# Editing a minibinder against Cu-Zn superoxide dismutase

A lone arginine projects from a strand into a site otherwise made of proline-rich loops. The site belongs to the target, a Cu-Zn superoxide dismutase from Betaproteobacteria, and a 67-residue minibinder meets it with two helices. All structures and binding changes here are computed, not measured.

Target sequence: MPYRFLILAASAAALTACSTPEPQPAQAIARLQATSGSKVSGDVKFTQKTGQQVVINAVIHGLKPNSEHGFHIHDKGDCGDNGNAAAGHFNPSGNPHGKYDSTQHHMGDLPSLKADSNGVATVNVQSADITLLAGPGNVIGRAVIVHAQPDDYTTQPTGNAGARIACAVISRD

Starting binder: QPSYAERLRFFRRFYRNAMRNYRRMMAKLRRARRAGGDAAAIRATEEQLRRYYGDLTAYYYDYYLNQ

The two are predicted to dock like this:
Amino acid sequence: MPYRFLILAASAAALTACSTPEPQPAQAIARLQATSGSKVSGDVKFTQKTGQQVVINAVIHGLKPNSEHGFHIHDKGDCGDNGNAAAGHFNPSGNPHGKYDSTQHHMGDLPSLKADSNGVATVNVQSADITLLAGPGNVIGRAVIVHAQPDDYTTQPTGNAGARIACAVISRD
Amino acid sequence: QPSYAERLRFFRRFYRNAMRNYRRMMAKLRRARRAGGDAAAIRATEEQLRRYYGDLTAYYYDYYLNQ
């Protein structure tokens, strides 16, 4: 006796689950606000793929043309009092202040800003020191500060970088 | 969330490192004094370092352990 041919053509197209994208990287941003009467502005962007270093990207405007400026993450995410409420450099390791790429520096020590002839500085670096994840290097909720003067990389504890001319709290994006 | 034991380990590592750096800087100032350096300037620098490291350790004690 017959069959039915119920060919279930399972033709289906297997429903591909759409290939799942890689997990989104952790992201944070600090939107600089001018302090101490400056006109400095810009966004500082932090991106971290799981298991990788933090990538820091920024375009900062309103600097004195052809100038150099100290650039640091500070302990407190409080830009009050022209950024002085942010306290000192982020330093959970207890290192002395130093050049960003030296063996001894604060975790919050970043490359100095170098403004071009239009008063614009561009930053594109990776940091092995900080994280957007749990741990002592976590910079979420801290402040980014631009200083008026060059960082001399040796004077403790600030590099003699002078007044704070922009500040922003680092928040998840 | 780090446990209390983990936070204590972070603070102890911080404190050991911060105090080592403080002692190195103070030793450098003692050598400058013996070499005939400006006594008032050295004394002012010693006070600034003592205050800075005092504030630093108090902040990170609270940050790591007193949450």

Initially, binder helix 1 follows the target loop from P92 to P96, while tyrosines on helix 2 reach target residues including D75, P136, R142 and P157. Residues numbered above 67 are always the target's. Each variant is made from, and compared with, the parent sequence, meaning the best design so far.

## F14K/N17S

Should F14K/N17S go into the affinity-maturation round?

Prediction: No; it seems to undermine binding severely. In the parent sequence, F14 rests against target P92 and G94, and N17 hydrogen-bonds to N95 and the S93 backbone. The variant has no reliable pose. Lysine lacks a flat ring and serine has less reach, so either edit could be responsible.

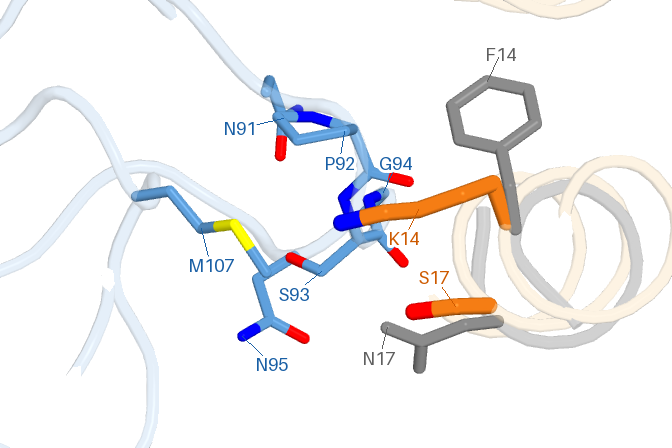
F14K/N17S overlaid on the parent pose near target P92 to N95, with old side chains gray, new ones orange and target residues blue. Here and below, any dashes link polar atoms that lie close in one sampled model; some don't hold up in repeat predictions, and the text doesn't count them.

## N21I/Y60L

True or false: N21I/Y60L is expected to outperform the parent sequence.

Prediction: False; it should underperform badly. N21 normally bonds to the target G94 backbone, while Y60 bonds to D75 and the N91 backbone and lies against P92. Neither new side chain can form hydrogen bonds, but no dependable pose emerges, and their effects cannot be separated.

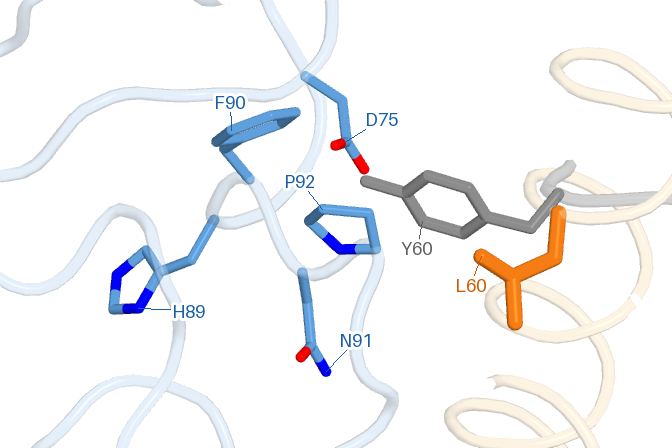
Y60L overlaid on the parent pose beside target D75, N91 and P92.

## Y64R

Does Y64R make a better or a worse binder?

Prediction: A much worse binder, with no settled placement. Y64 bonds to the target P92 backbone and leans on P136. A flexible, charged arginine is probably a poor substitute for an aromatic ring beside these prolines.

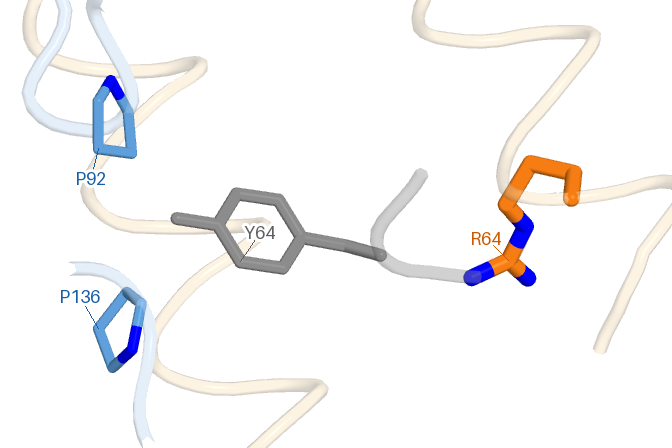
Y64R overlaid on the parent pose beside target P92 and P136.

## A18S/N21I/Y64L

With A18S/N21I/Y64L, would the complex be more or less stable?

Prediction: Far less stable. Beforehand, A18 grazes target G94, N21 meets G94 and P96, and Y64 spans P92 and P136. The variant cannot be placed reliably. Losing the ring at 64 is a plausible cause, though the helix 1 edits may contribute.

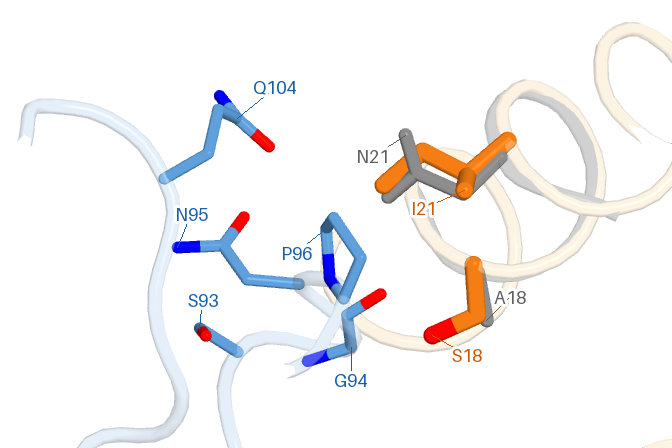
A18S/N21I overlaid on the parent pose along target S93 to P96.

## N21I/D55E/Y64I

Does N21I/D55E/Y64I belong in affinity maturation?

Prediction: No; it appears to weaken binding greatly. D55 has no lasting target contact, so suspicion falls on N21, beside target G94 and P96, and Y64, beside P92 and P136. Without a trustworthy pose, the new contacts are unknown.

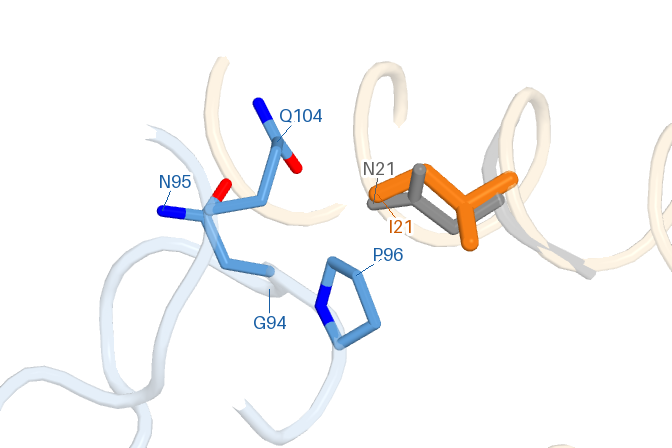
N21I overlaid on the parent pose near target G94, N95 and P96.

## T45K

True or false: T45K is expected to bind better than the parent sequence.

Prediction: True; it should bind better. T45 makes no steady contact, whereas K45 hydrogen-bonds to the target Q156 backbone. Lysine's length probably carries a donor across a gap that threonine cannot span. T45K is carried forward.

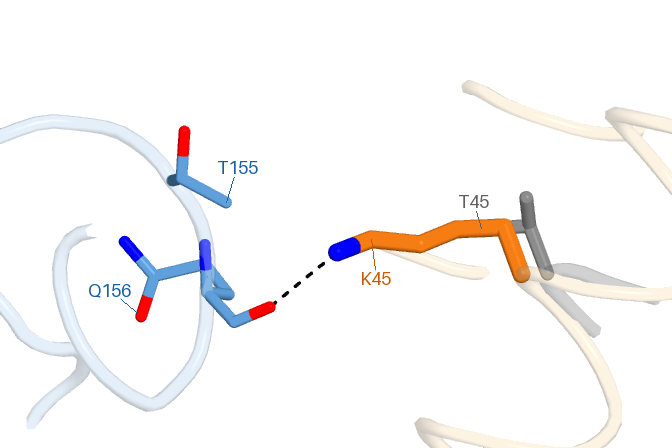
T45K beside target T155 and Q156.

## M25T/Y63F

Is the binder better or worse with M25T/Y63F?

Prediction: Much worse. M25 lies against target P96 and Q156, but the shorter T25 only brushes Q156. F63 lacks the hydroxyl for Y63's bond to target R142 and scarcely meets that residue. The binder also shifts position, so no single lost contact can take the blame.

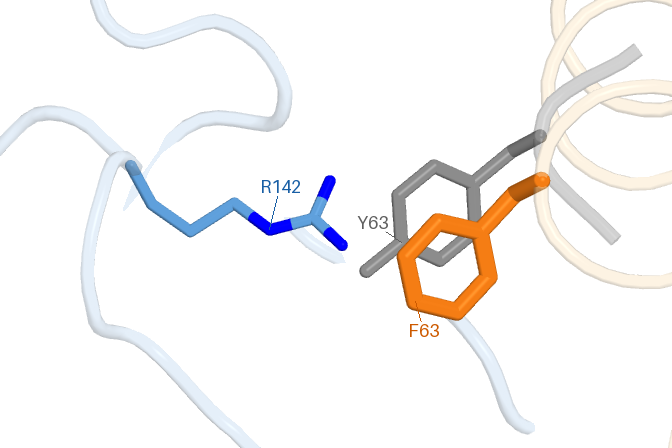
Y63F beside target R142.

## F14W/M25L

Would F14W/M25L make the complex more or less stable?

Prediction: Much less stable. W14 keeps target P92 and G94, adding S93 and a bond to the N91 backbone. L25 keeps Q156 but loses P96. These contacts do not readily explain so large a decline.

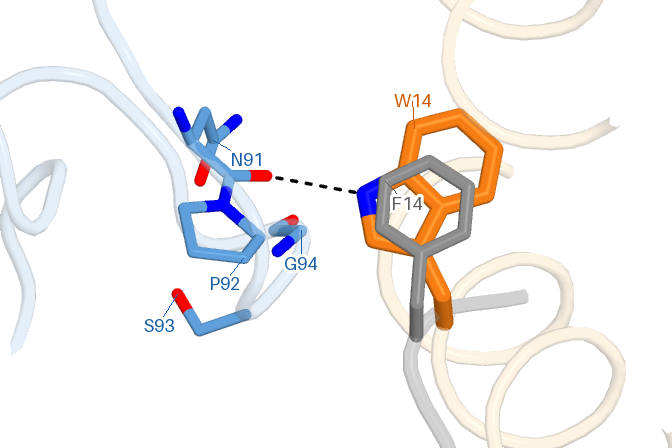
F14W beside target N91, P92, S93 and G94.

## A18S/N21V

Should A18S/N21V enter affinity maturation?

Prediction: No; it seems to undermine binding sharply. S18 sits more snugly on target G94 than alanine does, forming a backbone-to-backbone hydrogen bond, and binder F14 gains S93. V21 keeps P96 but gives up asparagine's bond to G94. This mixed exchange leaves the result unexplained.

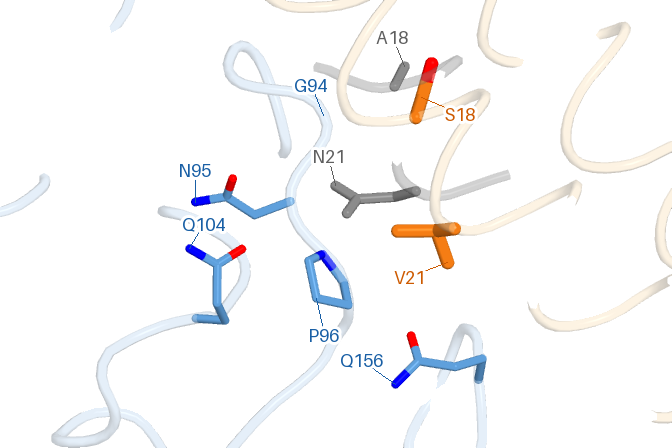
A18S/N21V near target G94, P96 and Q156.

## N21V/M25E/L49N

True or false: N21V/M25E/L49N is expected to outperform the parent sequence.

Prediction: True, and by a wide margin. V21 holds target P96 without the G94 bond, E25 holds Q156 without P96, and N49 loses leucine's faint touch on Q156. Elsewhere, binder A18 gains a backbone bond with G94 and F14 gains S93, while Y63 stops resting against R142.

Valine also appears in the poorly ranked A18S/N21V, so its value probably depends on its neighbours, and the credit belongs to the combination. All three edits are carried forward.

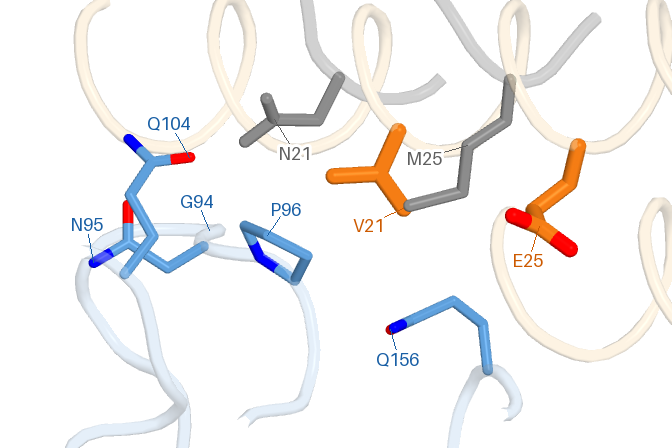
N21V/M25E near target G94, P96 and Q156.

## Q48E/Y64F

Does Q48E/Y64F give a better or a worse binder?

Prediction: Neither; it should stay comparable. Position 48 has no steady target contact either way. F64 loses the bond to the target P92 backbone but lies against both P92 and P136. Set beside Y64R, this suggests that the ring matters more than the hydroxyl. Neither edit is kept.

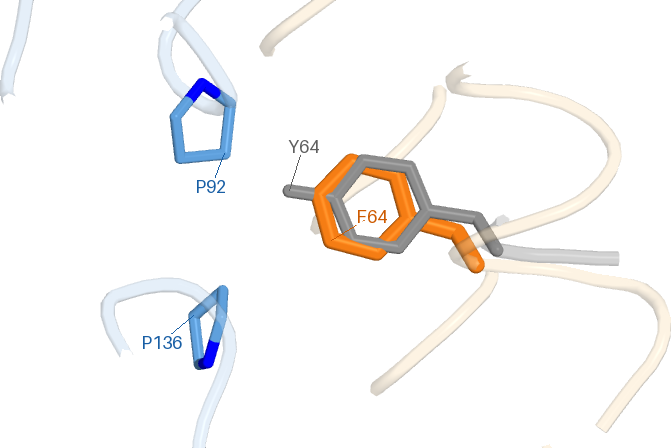
Y64F beside target P92 and P136.

## N49L/L56S

If N49L/L56S goes in, is the complex more or less stable?

Prediction: More stable. The restored L49 brushes target Q156 and P157, while S56 drops leucine's light contacts with D75 and N91. Binder V21 gains Q156, and Y52 gains G88 and a bond to the H89 backbone. The pair may help by letting neighbouring residues settle closer. Both edits are carried forward.

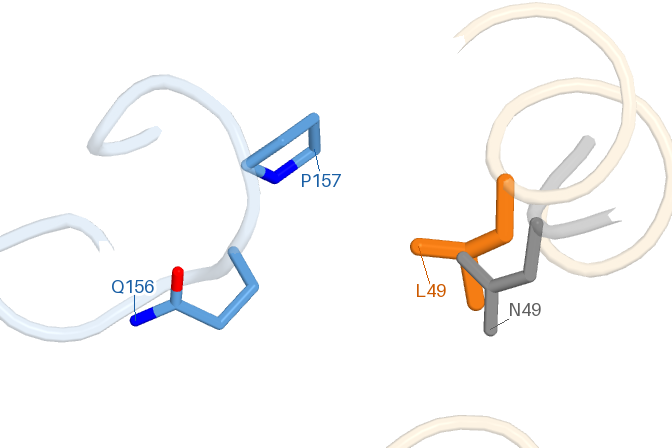
N49L beside target Q156 and P157.

## A18P/Y52D/Y63H

Should affinity maturation include A18P/Y52D/Y63H?

Prediction: No; binding seems to suffer greatly, and no reliable pose remains. Proline may distort helix 1 where A18 bonds with target G94. Aspartate removes the Y52 ring from G88 and P157, and histidine shortens the side chain that meets P136 and R142. Any of these could contribute.

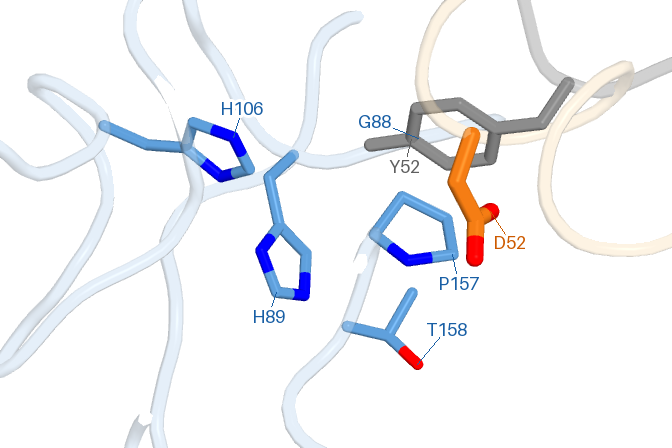
Y52D overlaid on the parent pose near target G88, H89 and P157.

## Y63W

True or false: Y63W is expected to beat the parent sequence.

Prediction: False; the two should tie. W63 stays against target P136 but loses tyrosine's hydrogen bond to R142. That bond seems dispensable, at least with a larger ring present. The parent sequence keeps Y63.

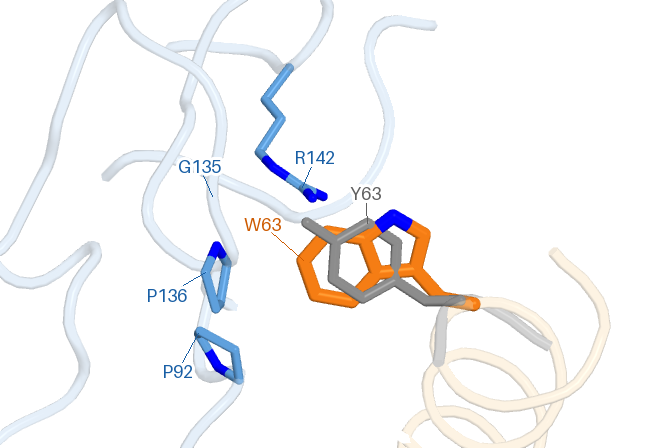
Y63W near target P136 and R142.

## V21N/A58Y

Does V21N/A58Y turn this into a better or a worse binder?

Prediction: A worse binder. N21 regains the target G94 bond and keeps P96 but loses Q156, while position 58 makes no steady contact before or after. Binder Y52 loses G88 and H89, and Y53 loses P157. The recovered bond apparently does not make up for these losses.

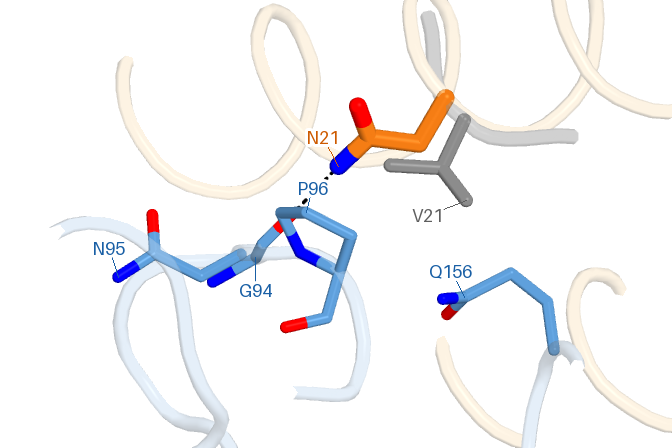
V21N near target G94, P96 and Q156.

## Y52H

Would the complex be more or less stable with Y52H?

Prediction: About equally stable. H52 retains target P157 but loses G88 and the H89 backbone bond, and binder Y53 also leaves P157. A ring at 52 against that proline may be sufficient. The edit is not kept.

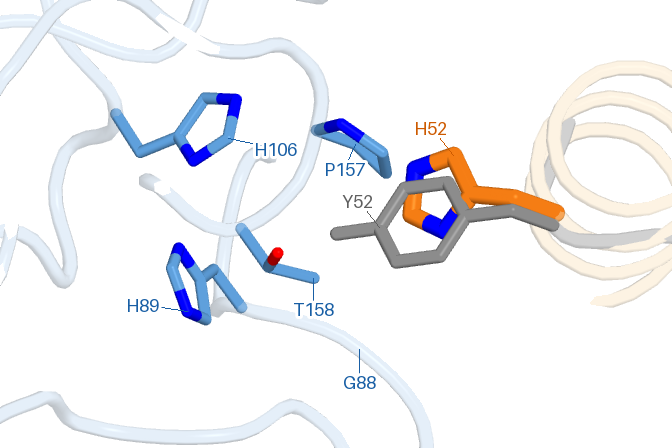
Y52H near target G88, H89 and P157.

## V21F

Should V21F go into the affinity-maturation round?

Prediction: No; it seems to weaken binding. F21 keeps target P96 but trades Q156 for Q104. Binder L49 closes in on Q156, while Y53 loses P157. The bulky ring may disturb a fit that compact valine allows.

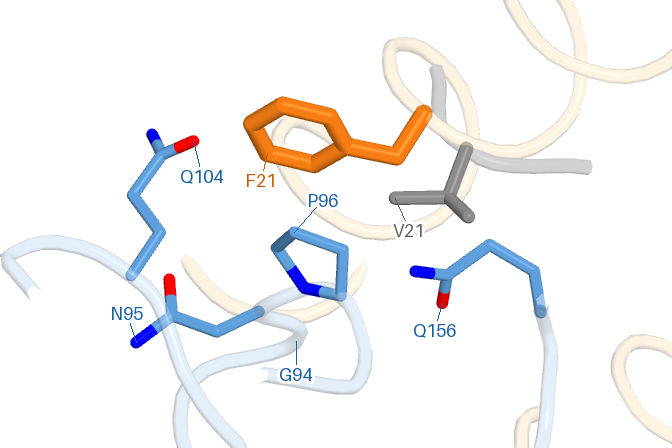
V21F near target P96, Q104 and Q156.

## The best design: N21V/M25E/T45K/L56S

This design has a confidently modelled interface and is predicted to bind far better than the start.

Final sequence: QPSYAERLRFFRRFYRNAMRVYRREMAKLRRARRAGGDAAAIRAKEEQLRRYYGDSTAYYYDYYLNQ

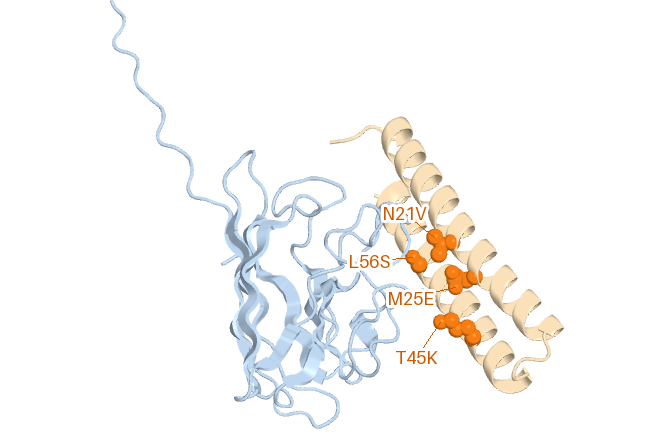
The final complex, with the target pale blue, the binder pale orange and the N21V/M25E/T45K/L56S side chains as orange spheres.

## What this target wants from a binder

The predictions favor aromatic rings against the target's prolines: binder F14 on P92, Y52 and Y53 on P157, and F10, Y63 and Y64 on P136. Variants with H52, W63 or F64 stay comparable, so those tyrosine hydroxyls seem optional.

Polar contacts complete the modelled interface. Binder Y59 and Y60 bond around target D75, N91 and R142, and N17 and A18 bond to the S93 and G94 backbone, though none is edited alone. The clearest single gain is a long donor, K45, reaching the target Q156 backbone. Compact V21, E25 and small S56 are favored within the combinations tried.

The predictions argue against a non-aromatic residue at 64 or a bulky ring at 21. Less certainly, because the edits come in groups, they disfavor removing the rings at 14, 52 or 60, or replacing A18 with serine or proline.